# Nanobody mutations at the interface with a Bacillaceae bacteriocin immunity protein

Target sequence: MTSEHLLAAYQTLWLNRSFAPKQSMTSEDQLREAILKDLRDEMTHPRVRQTPYVKYHLGIKRILNSSLSSDEKVALTSLYTNLLDSCI

Starting nanobody (VHH): EVQLVESGGGLVQPGGSLRLSCAASGFAVRVYSMGWFRQAPGQEREFVAWINGAAGRTYYSDSAKGRFTISRDNAKNTVYLQMNSLKPEDTGVYFCAKSGGSSYRDRSSFSWGQGTQVTVSS

In silico complex, binder last:
Amino acid sequence: MTSEHLLAAYQTLWLNRSFAPKQSMTSEDQLREAILKDLRDEMTHPRVRQTPYVKYHLGIKRILNSSLSSDEKVALTSLYTNLLDSCI
Amino acid sequence: EVQLVESGGGLVQPGGSLRLSCAASGFAVRVYSMGWFRQAPGQEREFVAWINGAAGRTYYSDSAKGRFTISRDNAKNTVYLQMNSLKPEDTGVYFCAKSGGSSYRDRSSFSWGQGTQVTVSS
């Protein structure tokens, strides 16, 4: 499964979110950045941001409750788990 | 294409300082964990310093603690190792590493630079 495929799959989880392309970043870098921004709650006002642990739990539930394939769910869950460690 | 290019090595006297640079291309340093390893002749590469992804938390080997500082400049896409109070046992080739994972203990996903020689001698 390519990083382009996985990035596109991830983006379908966010119905009201726009994902602007970043010409200087690979699809792998873009996916990692998007997940890191979610885990750090960067779309929320700094004063009321949730912890990476809470965001991880919510992110995993979003992935698992989605219509994504089993392979996509495993890949995204693995990446969330790996990237959580780099947020704490 | 991923490239890591180390620079800043050289010959220095005991007690001296050096600053190593690792210029990265083909990926953004801010979204990966990265670090420094060193290798003396006839030895395995040993862990020196690590900076994890977005949080930027740093880790050091026992021999580096208090003397070395890892840092990064996301705008320049570069990771640094400031080495102070250098000792002869710090002599070796210093390698920059990029990890697809988060742990300096799991080298299976590492990309490596070519290395830069550091020699600490009277």
């Amino acid at each position: 499964m390519t990083s382009e495929h996985l990035l596109a799959a991830y983006q379908t989880l966010w119905l009201n979110r726009s994902f602007a392309p970043k010409q200087s970043m690979t699809s792998e870098d873009q996916l990692r950045e998007a997940i890191l921004k979610d885990l750090r709650d960067e779309m929320t006002h700094p004063r009321v941001r949730q912890t990476p642990y809470v965001k991880y739990h919510l992110g995993i539930k979003r992935i698992l409750n989605s219509s994504l394939s089993s392979d996509e769910k495993v890949a995204l869950t693995s990446l969330y788990t790996n990237l959580l460690d780099s947020c704490i | 294409e991923v490239q890591l290019v180390e620079s800043g090595g050289g010959l220095v006297q005991p007690g001296g300082s050096l600053r190593l640079s690792c210029a990265a291309s083909g990926f953004a340093v801010r979204v990966y964990s990265m670090g420094w390893f060193r290798q003396a002749p006839g030895q395995e590469r040993e862990f020196v310093a690590w900076i994890n992804g977005a949080a930027g938390r740093t880790y050091y080997s026992d021999s580096a603690k208090g003397r070395f500082t890892i840092s990064r400049d996301n705008a320049k896409n570069t990771v640094y190792l400031q080495m102070n109070s250098l000792k002869p046992e710090d002599t070796g080739v210093y390698f920059c590493a990029k990890s697809g994972g988060s742990s300096y203990r799991d080298r299976s996903s590492f990309s490596w630079g070519q290395g830069t020689q550091v020699t600490v001698s009277s």

The target is a bacteriocin immunity protein from Bacillaceae, or possibly one domain of it. All structures and binding outcomes described here come from computation, with no experiment behind them. Residues are numbered sequentially along each chain, not by an antibody scheme.

The site is mostly helical. One part combines the target's charged Glu28, Asp29, Arg32, Glu33 and Arg40 with nonpolar Met25 and Leu36, and the other runs from Asn82 to the terminal Ile88. In the starting model, the binder's CDR1 loop covers the first part, while CDR2 and CDR3 reach both.

## R30F and V31I

Mutating CDR1 with R30F and V31I is predicted to diminish binding sharply. In the starting design, binder Arg30 forms a salt bridge with target Glu33 and rests against Met25, while binder Val31 sits among target Asp29, Arg32, Glu33 and Leu36. Phenylalanine cannot form the salt bridge, and isoleucine needs more room than valine. The variant has no reliable modelled placement, however, and the two effects cannot be separated.

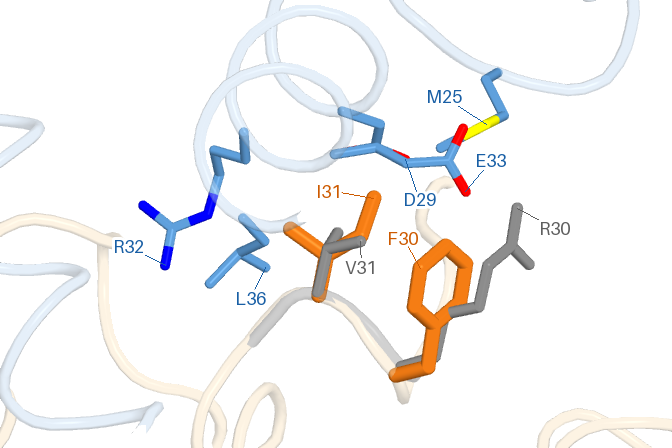
R30F and V31I are laid onto the earlier pose near target Met25, Asp29, Glu33 and Leu36, with old side chains gray, new ones orange and target residues blue. Dashes in these pictures mark polar contacts in a single prediction; the text follows the consensus of the predictions, so the two can differ.

## F27Y and R57V

The variant with F27Y in CDR1 and R57V in CDR2 is predicted to bind far worse than the start. Binder Phe27 only grazes target Asp29, and binder Arg57 is similarly marginal at target Ile88. These slight contacts do not explain the loss, and the new complex is too uncertain to interpret.

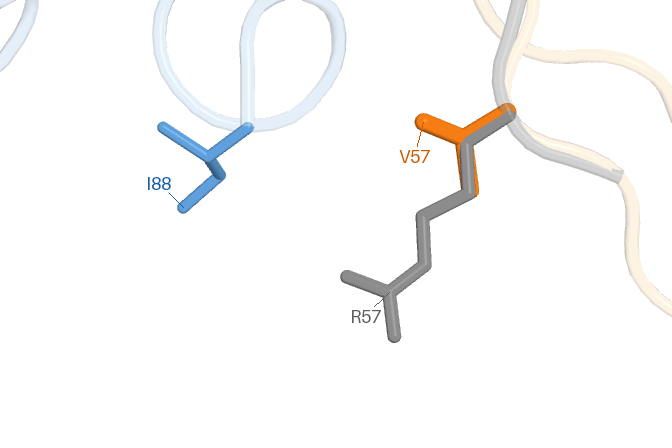
R57V is superimposed on the earlier pose beside target Ile88.

## A55T

With A55T in CDR2, computed binding goes down steeply. Binder Ala55 lies against target Cys87 and shares a main-chain hydrogen bond with Ser86. The larger, beta-branched threonine may obstruct this close approach, although no dependable pose is available to confirm it.

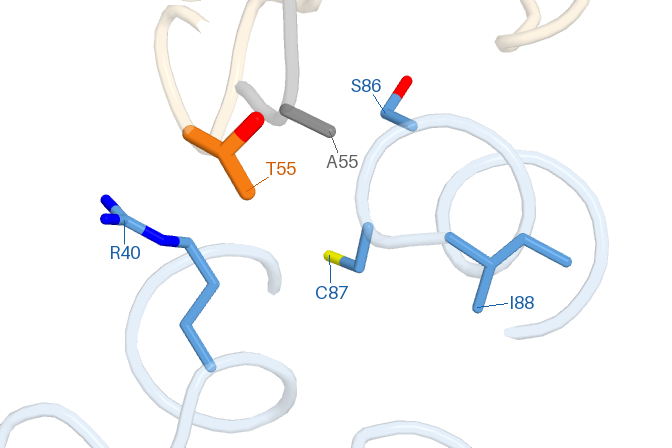
A55T is shown with target Arg40, Ser86, Cys87 and Ile88.

## S99W

The CDR3 mutation S99W is computed to be unfavorable. Binder Ser99 makes only glancing contact with target Arg32, and the variant cannot be placed with confidence. A bulky indole here may disturb the binder's own loops.

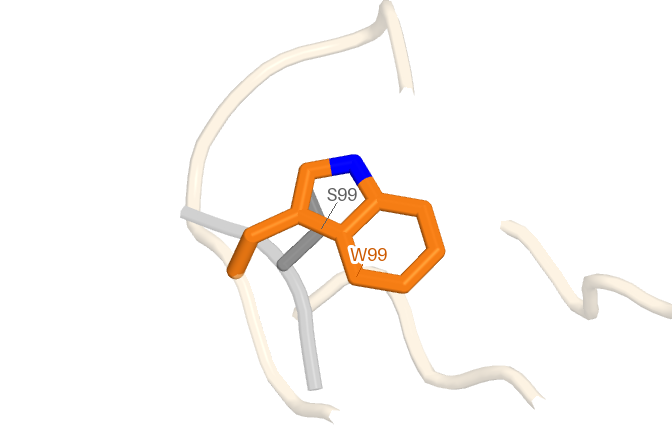
S99W is shown with no target residue near enough to be drawn.

## A28T and V31I

Together, A28T and V31I in CDR1 are predicted to be harmful, so the start remains the best design so far. The backbones of binder Ala28 and Val31 hydrogen-bond to target Asp29 and Arg32, respectively. Added bulk at either position could displace these bonds, but the variant's contacts are unresolved.

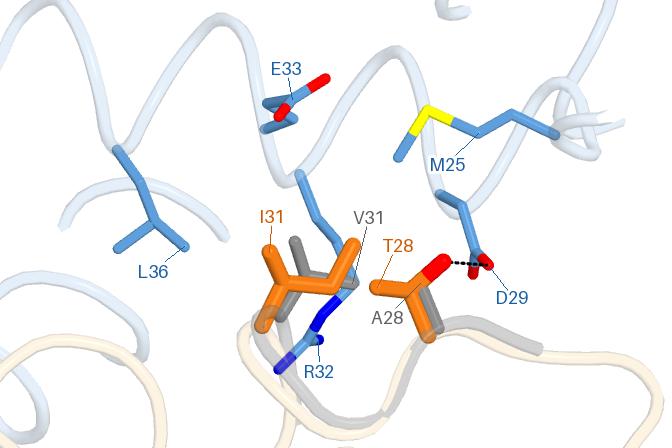
A28T and V31I appear with target Met25, Asp29, Arg32, Glu33 and Leu36.

## V31L and G53I

Combining V31L in CDR1 with G53I in CDR2 is predicted to boost binding greatly, and this variant becomes the best design so far. Binder Leu31 keeps the backbone hydrogen bond to target Arg32, while its packing narrows to Asp29 and Glu33. Binder Tyr32 gains contact with target Glu28.

Where binder Gly53 scarcely reaches target Ser86, Ile53 lies against both Ser86 and Leu36, and binder residues 31 and 54 give up their contact with Leu36. This comparison alone cannot assign the gain to either mutation.

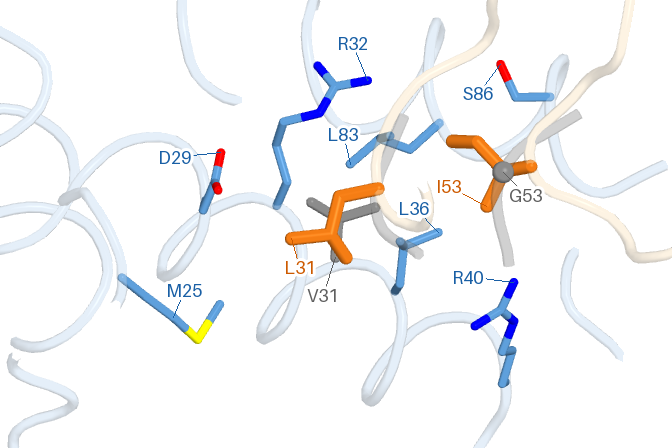
V31L and G53I are shown with target residues including Asp29, Arg32, Leu36 and Ser86.

## L31I

L31I is computed to be strongly unfavorable relative to the new best design so far. Binder Ile31 retains contact with target Asp29 and the backbone bond to Arg32, but trades Glu33 for Leu36. Binder Tyr32 also loses target Glu28. Because leucine and isoleucine are isomers, shape is the likely cause: branching next to the backbone, as in the original valine, may seat CDR1 less well on the helix.

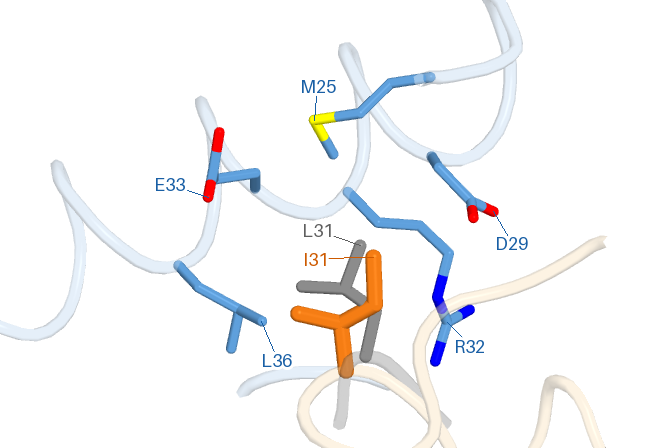
L31I is shown among target Met25, Asp29, Arg32, Glu33 and Leu36.

## L31K

Computed binding goes down markedly with L31K. A lysine might seem suited to target Asp29 and Glu33, the acidic neighbors of binder Leu31, yet the variant finds no convincing placement. Leucine probably uses the nonpolar portions of those residues, a fit that a flexible, charged side chain may not reproduce.

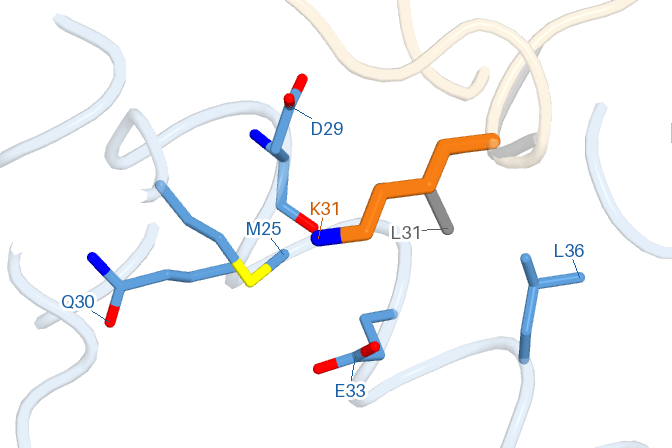
L31K is overlaid on the earlier pose near target Met25, Asp29, Gln30, Glu33 and Leu36.

## I53H

The I53H variant is predicted to bind much worse. Binder His53 still touches target Ser86 but contacts Leu83 in place of Leu36. A plausible explanation is that the rigid, polar imidazole is costly to bury beside these leucines without a hydrogen-bond partner.

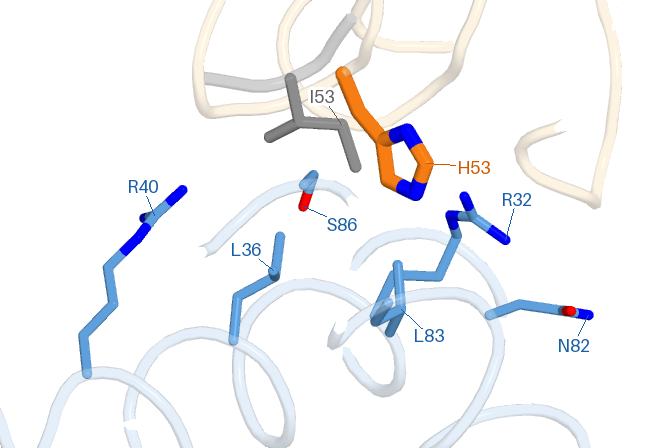
I53H is shown with target residues including Leu36, Leu83 and Ser86.

## F27K and R57F

The pair F27K and R57F is predicted to be very harmful. In the best design so far, binder Arg57 hydrogen-bonds to the backbone of target Ile88, which a phenylalanine side chain cannot do. Binder Phe27 hardly meets target Asp29, but this residue often supports the CDR1 fold in nanobodies. Either mutation could be responsible, and the variant's pose is uncertain.

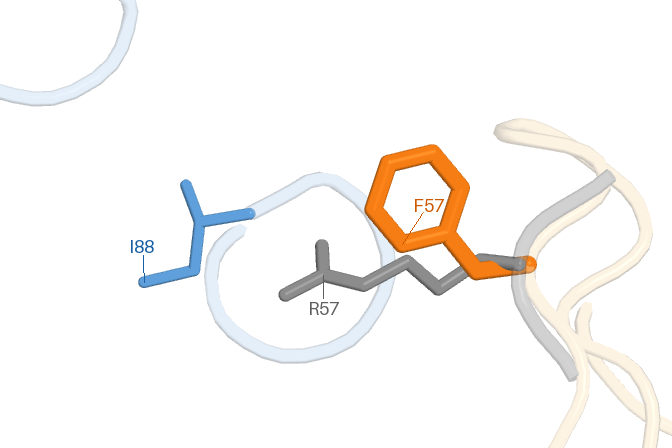
R57F is laid onto the earlier pose next to target Ile88.

## I53G

The reversion I53G is predicted to be harmless, with computed binding about unchanged, and the best design so far keeps Ile53. Glycine gives up the packing against target Leu36 and only brushes Ser86. Its neighbors appear to compensate: binder Ala54 returns to target Leu36, and binder Ala55 regains target Cys87 and the main-chain bond with Ser86.

This variant differs from the start only by V31L, so leucine is sufficient for the earlier predicted gain.

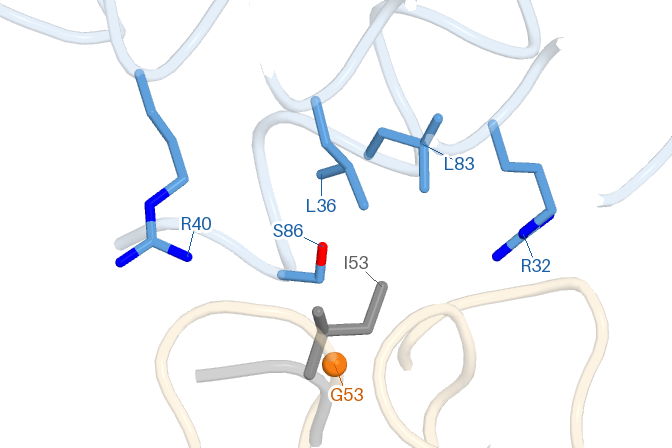
I53G appears with target Arg32, Leu36, Arg40, Leu83 and Ser86.

## L31Y

L31Y is predicted to diminish binding greatly. Binder Tyr31 spreads over target Met25, Asp29, Arg32 and Glu33, keeps the backbone bond to Arg32 and adds a hydrogen bond to Glu33. In CDR3, the Gly101 backbone bonds to target Arg32, and Ser102 reaches target Ala75.

However, binder Arg30 loses its salt bridge with target Glu33. The tyrosine may compete for that carboxylate or shift the loop, at a cost the added contacts do not repay.

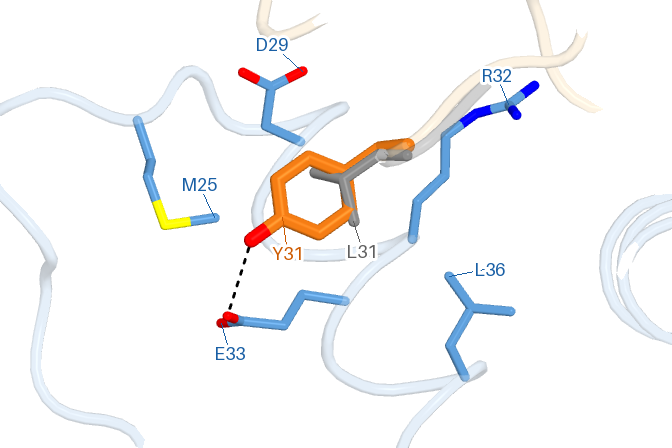
L31Y is shown against target Met25, Asp29, Arg32, Glu33 and Leu36.

## R30Q

R30Q in CDR1 is computed to be highly unfavorable. The salt bridge from binder Arg30 to target Glu33 disappears, and the shorter, neutral glutamine makes no lasting contact with the target. This single mutation supports the inference that the same charge pair matters in the R30F and L31Y variants.

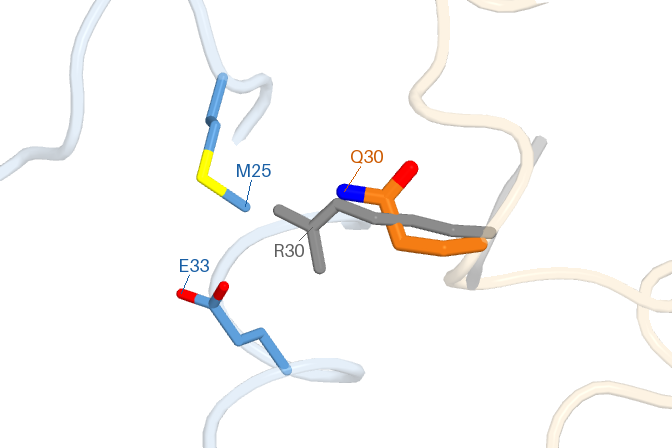
R30Q is shown beside target Met25 and Glu33.

## L31W

With L31W, the nanobody is predicted to bind far worse. Binder Leu31 fits against target Asp29 and Glu33, whereas the tryptophan variant yields no trustworthy pose. Taken with the tyrosine result, this suggests that large aromatic rings are poorly accommodated here.

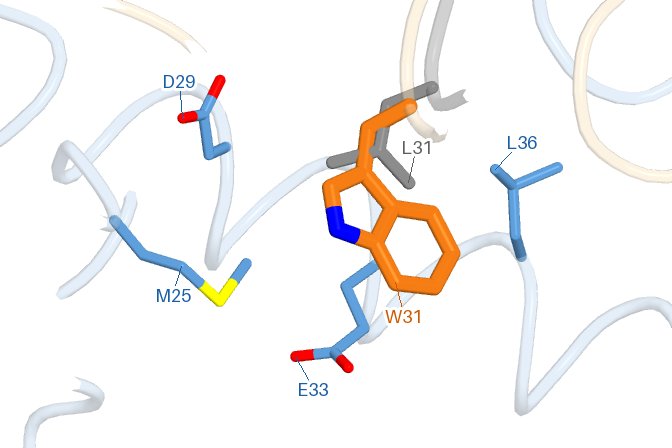
L31W appears near target Met25, Asp29, Glu33 and Leu36.

## F27H

Computed binding goes down with F27H in CDR1. Both phenylalanine and histidine merely skim target Asp29, so direct contacts do not account for the difference. The more polar ring may support the binder's loop less well, which would also fit the paired variants containing tyrosine or lysine here.

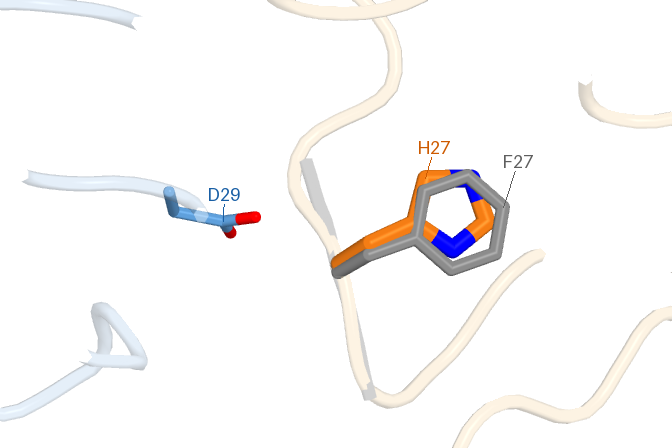
F27H is shown with target Asp29.

## A54E

A54E in CDR2 is predicted to be helpful and is carried into the best design so far. Binder Glu54 preserves the contact that alanine makes with target Cys87 in this background. It adds a salt bridge to target Arg40 and a main-chain hydrogen bond with Ser86. Charge complementarity and better backbone pairing may both contribute.

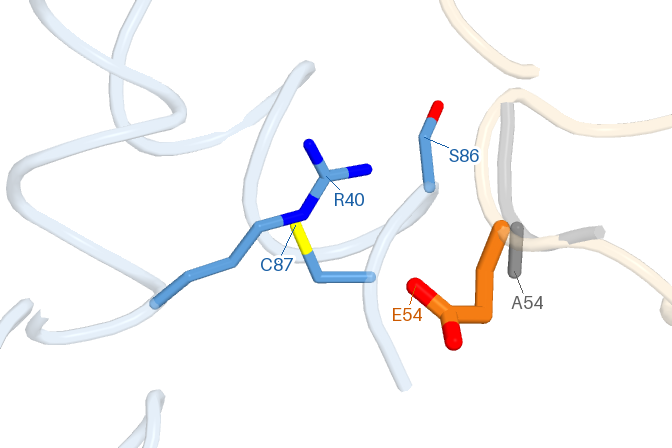
A54E is shown with target Arg40, Ser86 and Cys87.

## A55G

Adding A55G is computed to be favorable, and the mutation is retained. Binder Ala55 has no persistent target contact at this stage, and Gly55 only lightly touches target Cys87 and Ile88, so the gain probably arises in the surrounding loop.

Binder Ile53 takes over from Glu54 in the main-chain bond with target Ser86. Binder Glu54 exchanges its salt bridge with target Arg40 for a backbone hydrogen bond to that residue, and binder Arg57 now pairs with target Ile88 backbone to backbone. The flexibility of glycine may allow CDR2 to settle along the end of the target chain.

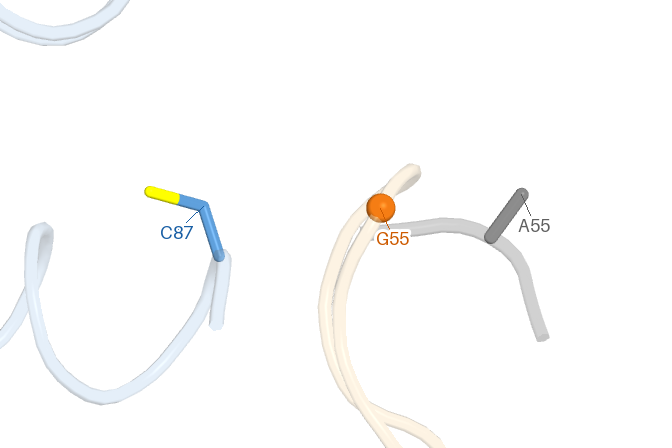
A55G is shown near target Cys87, with the old binder laid onto the new pose.

## The design with V31L, G53I, A54E and A55G

The best design overall has this sequence: EVQLVESGGGLVQPGGSLRLSCAASGFAVRLYSMGWFRQAPGQEREFVAWINIEGGRTYYSDSAKGRFTISRDNAKNTVYLQMNSLKPEDTGVYFCAKSGGSSYRDRSSFSWGQGTQVTVSS

It is predicted to bind far better than the start, and its interface is modelled with confidence. CDR1 engages the target helix from Glu28 to Glu33, while CDR2 spans Leu36, Arg40, Ser86 and Ile88. Binder Ser33 and Asn52 also meet target Ser86, and binder Ser102 rests against target Asn82.

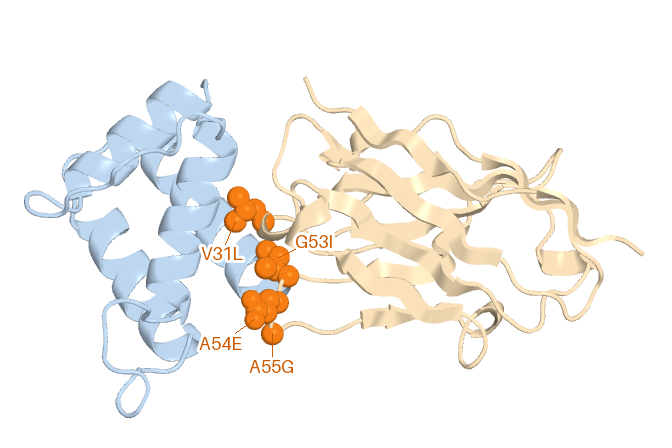
The whole final complex is shown with the target pale blue, the binder pale orange and side chains that differ from the start as orange spheres.

## What this target wants from a binder

In CDR1, the predictions favor arginine at binder position 30 to pair with target Glu33, and leucine at 31 to fit against target Asp29 and Glu33. The preference at 31 is narrow, since beta-branched, lysine and aromatic alternatives all give much lower computed binding. Binder Tyr32 and the Ala28 backbone supply hydrogen bonds to target Asp29, and phenylalanine is favored at 27 despite little direct contact.

In CDR2, the predictions favor a loop whose backbone can bond with target Arg40, Ser86 and Ile88. Isoleucine and glycine serve about equally at 53 where they are compared. Glutamate is preferred to alanine at 54, although its salt bridge does not persist, and glycine is preferred at 55. Arg57 is worth keeping, with the caveat that it is replaced only alongside another mutation.

The predictions argue against removing the charge at 30, placing histidine at 27 or 53, or adding bulk at 55 or 99. Overall, they favor a closely fitting CDR1 with its salt bridge intact, and a CDR2 flexible enough to follow the target's backbone.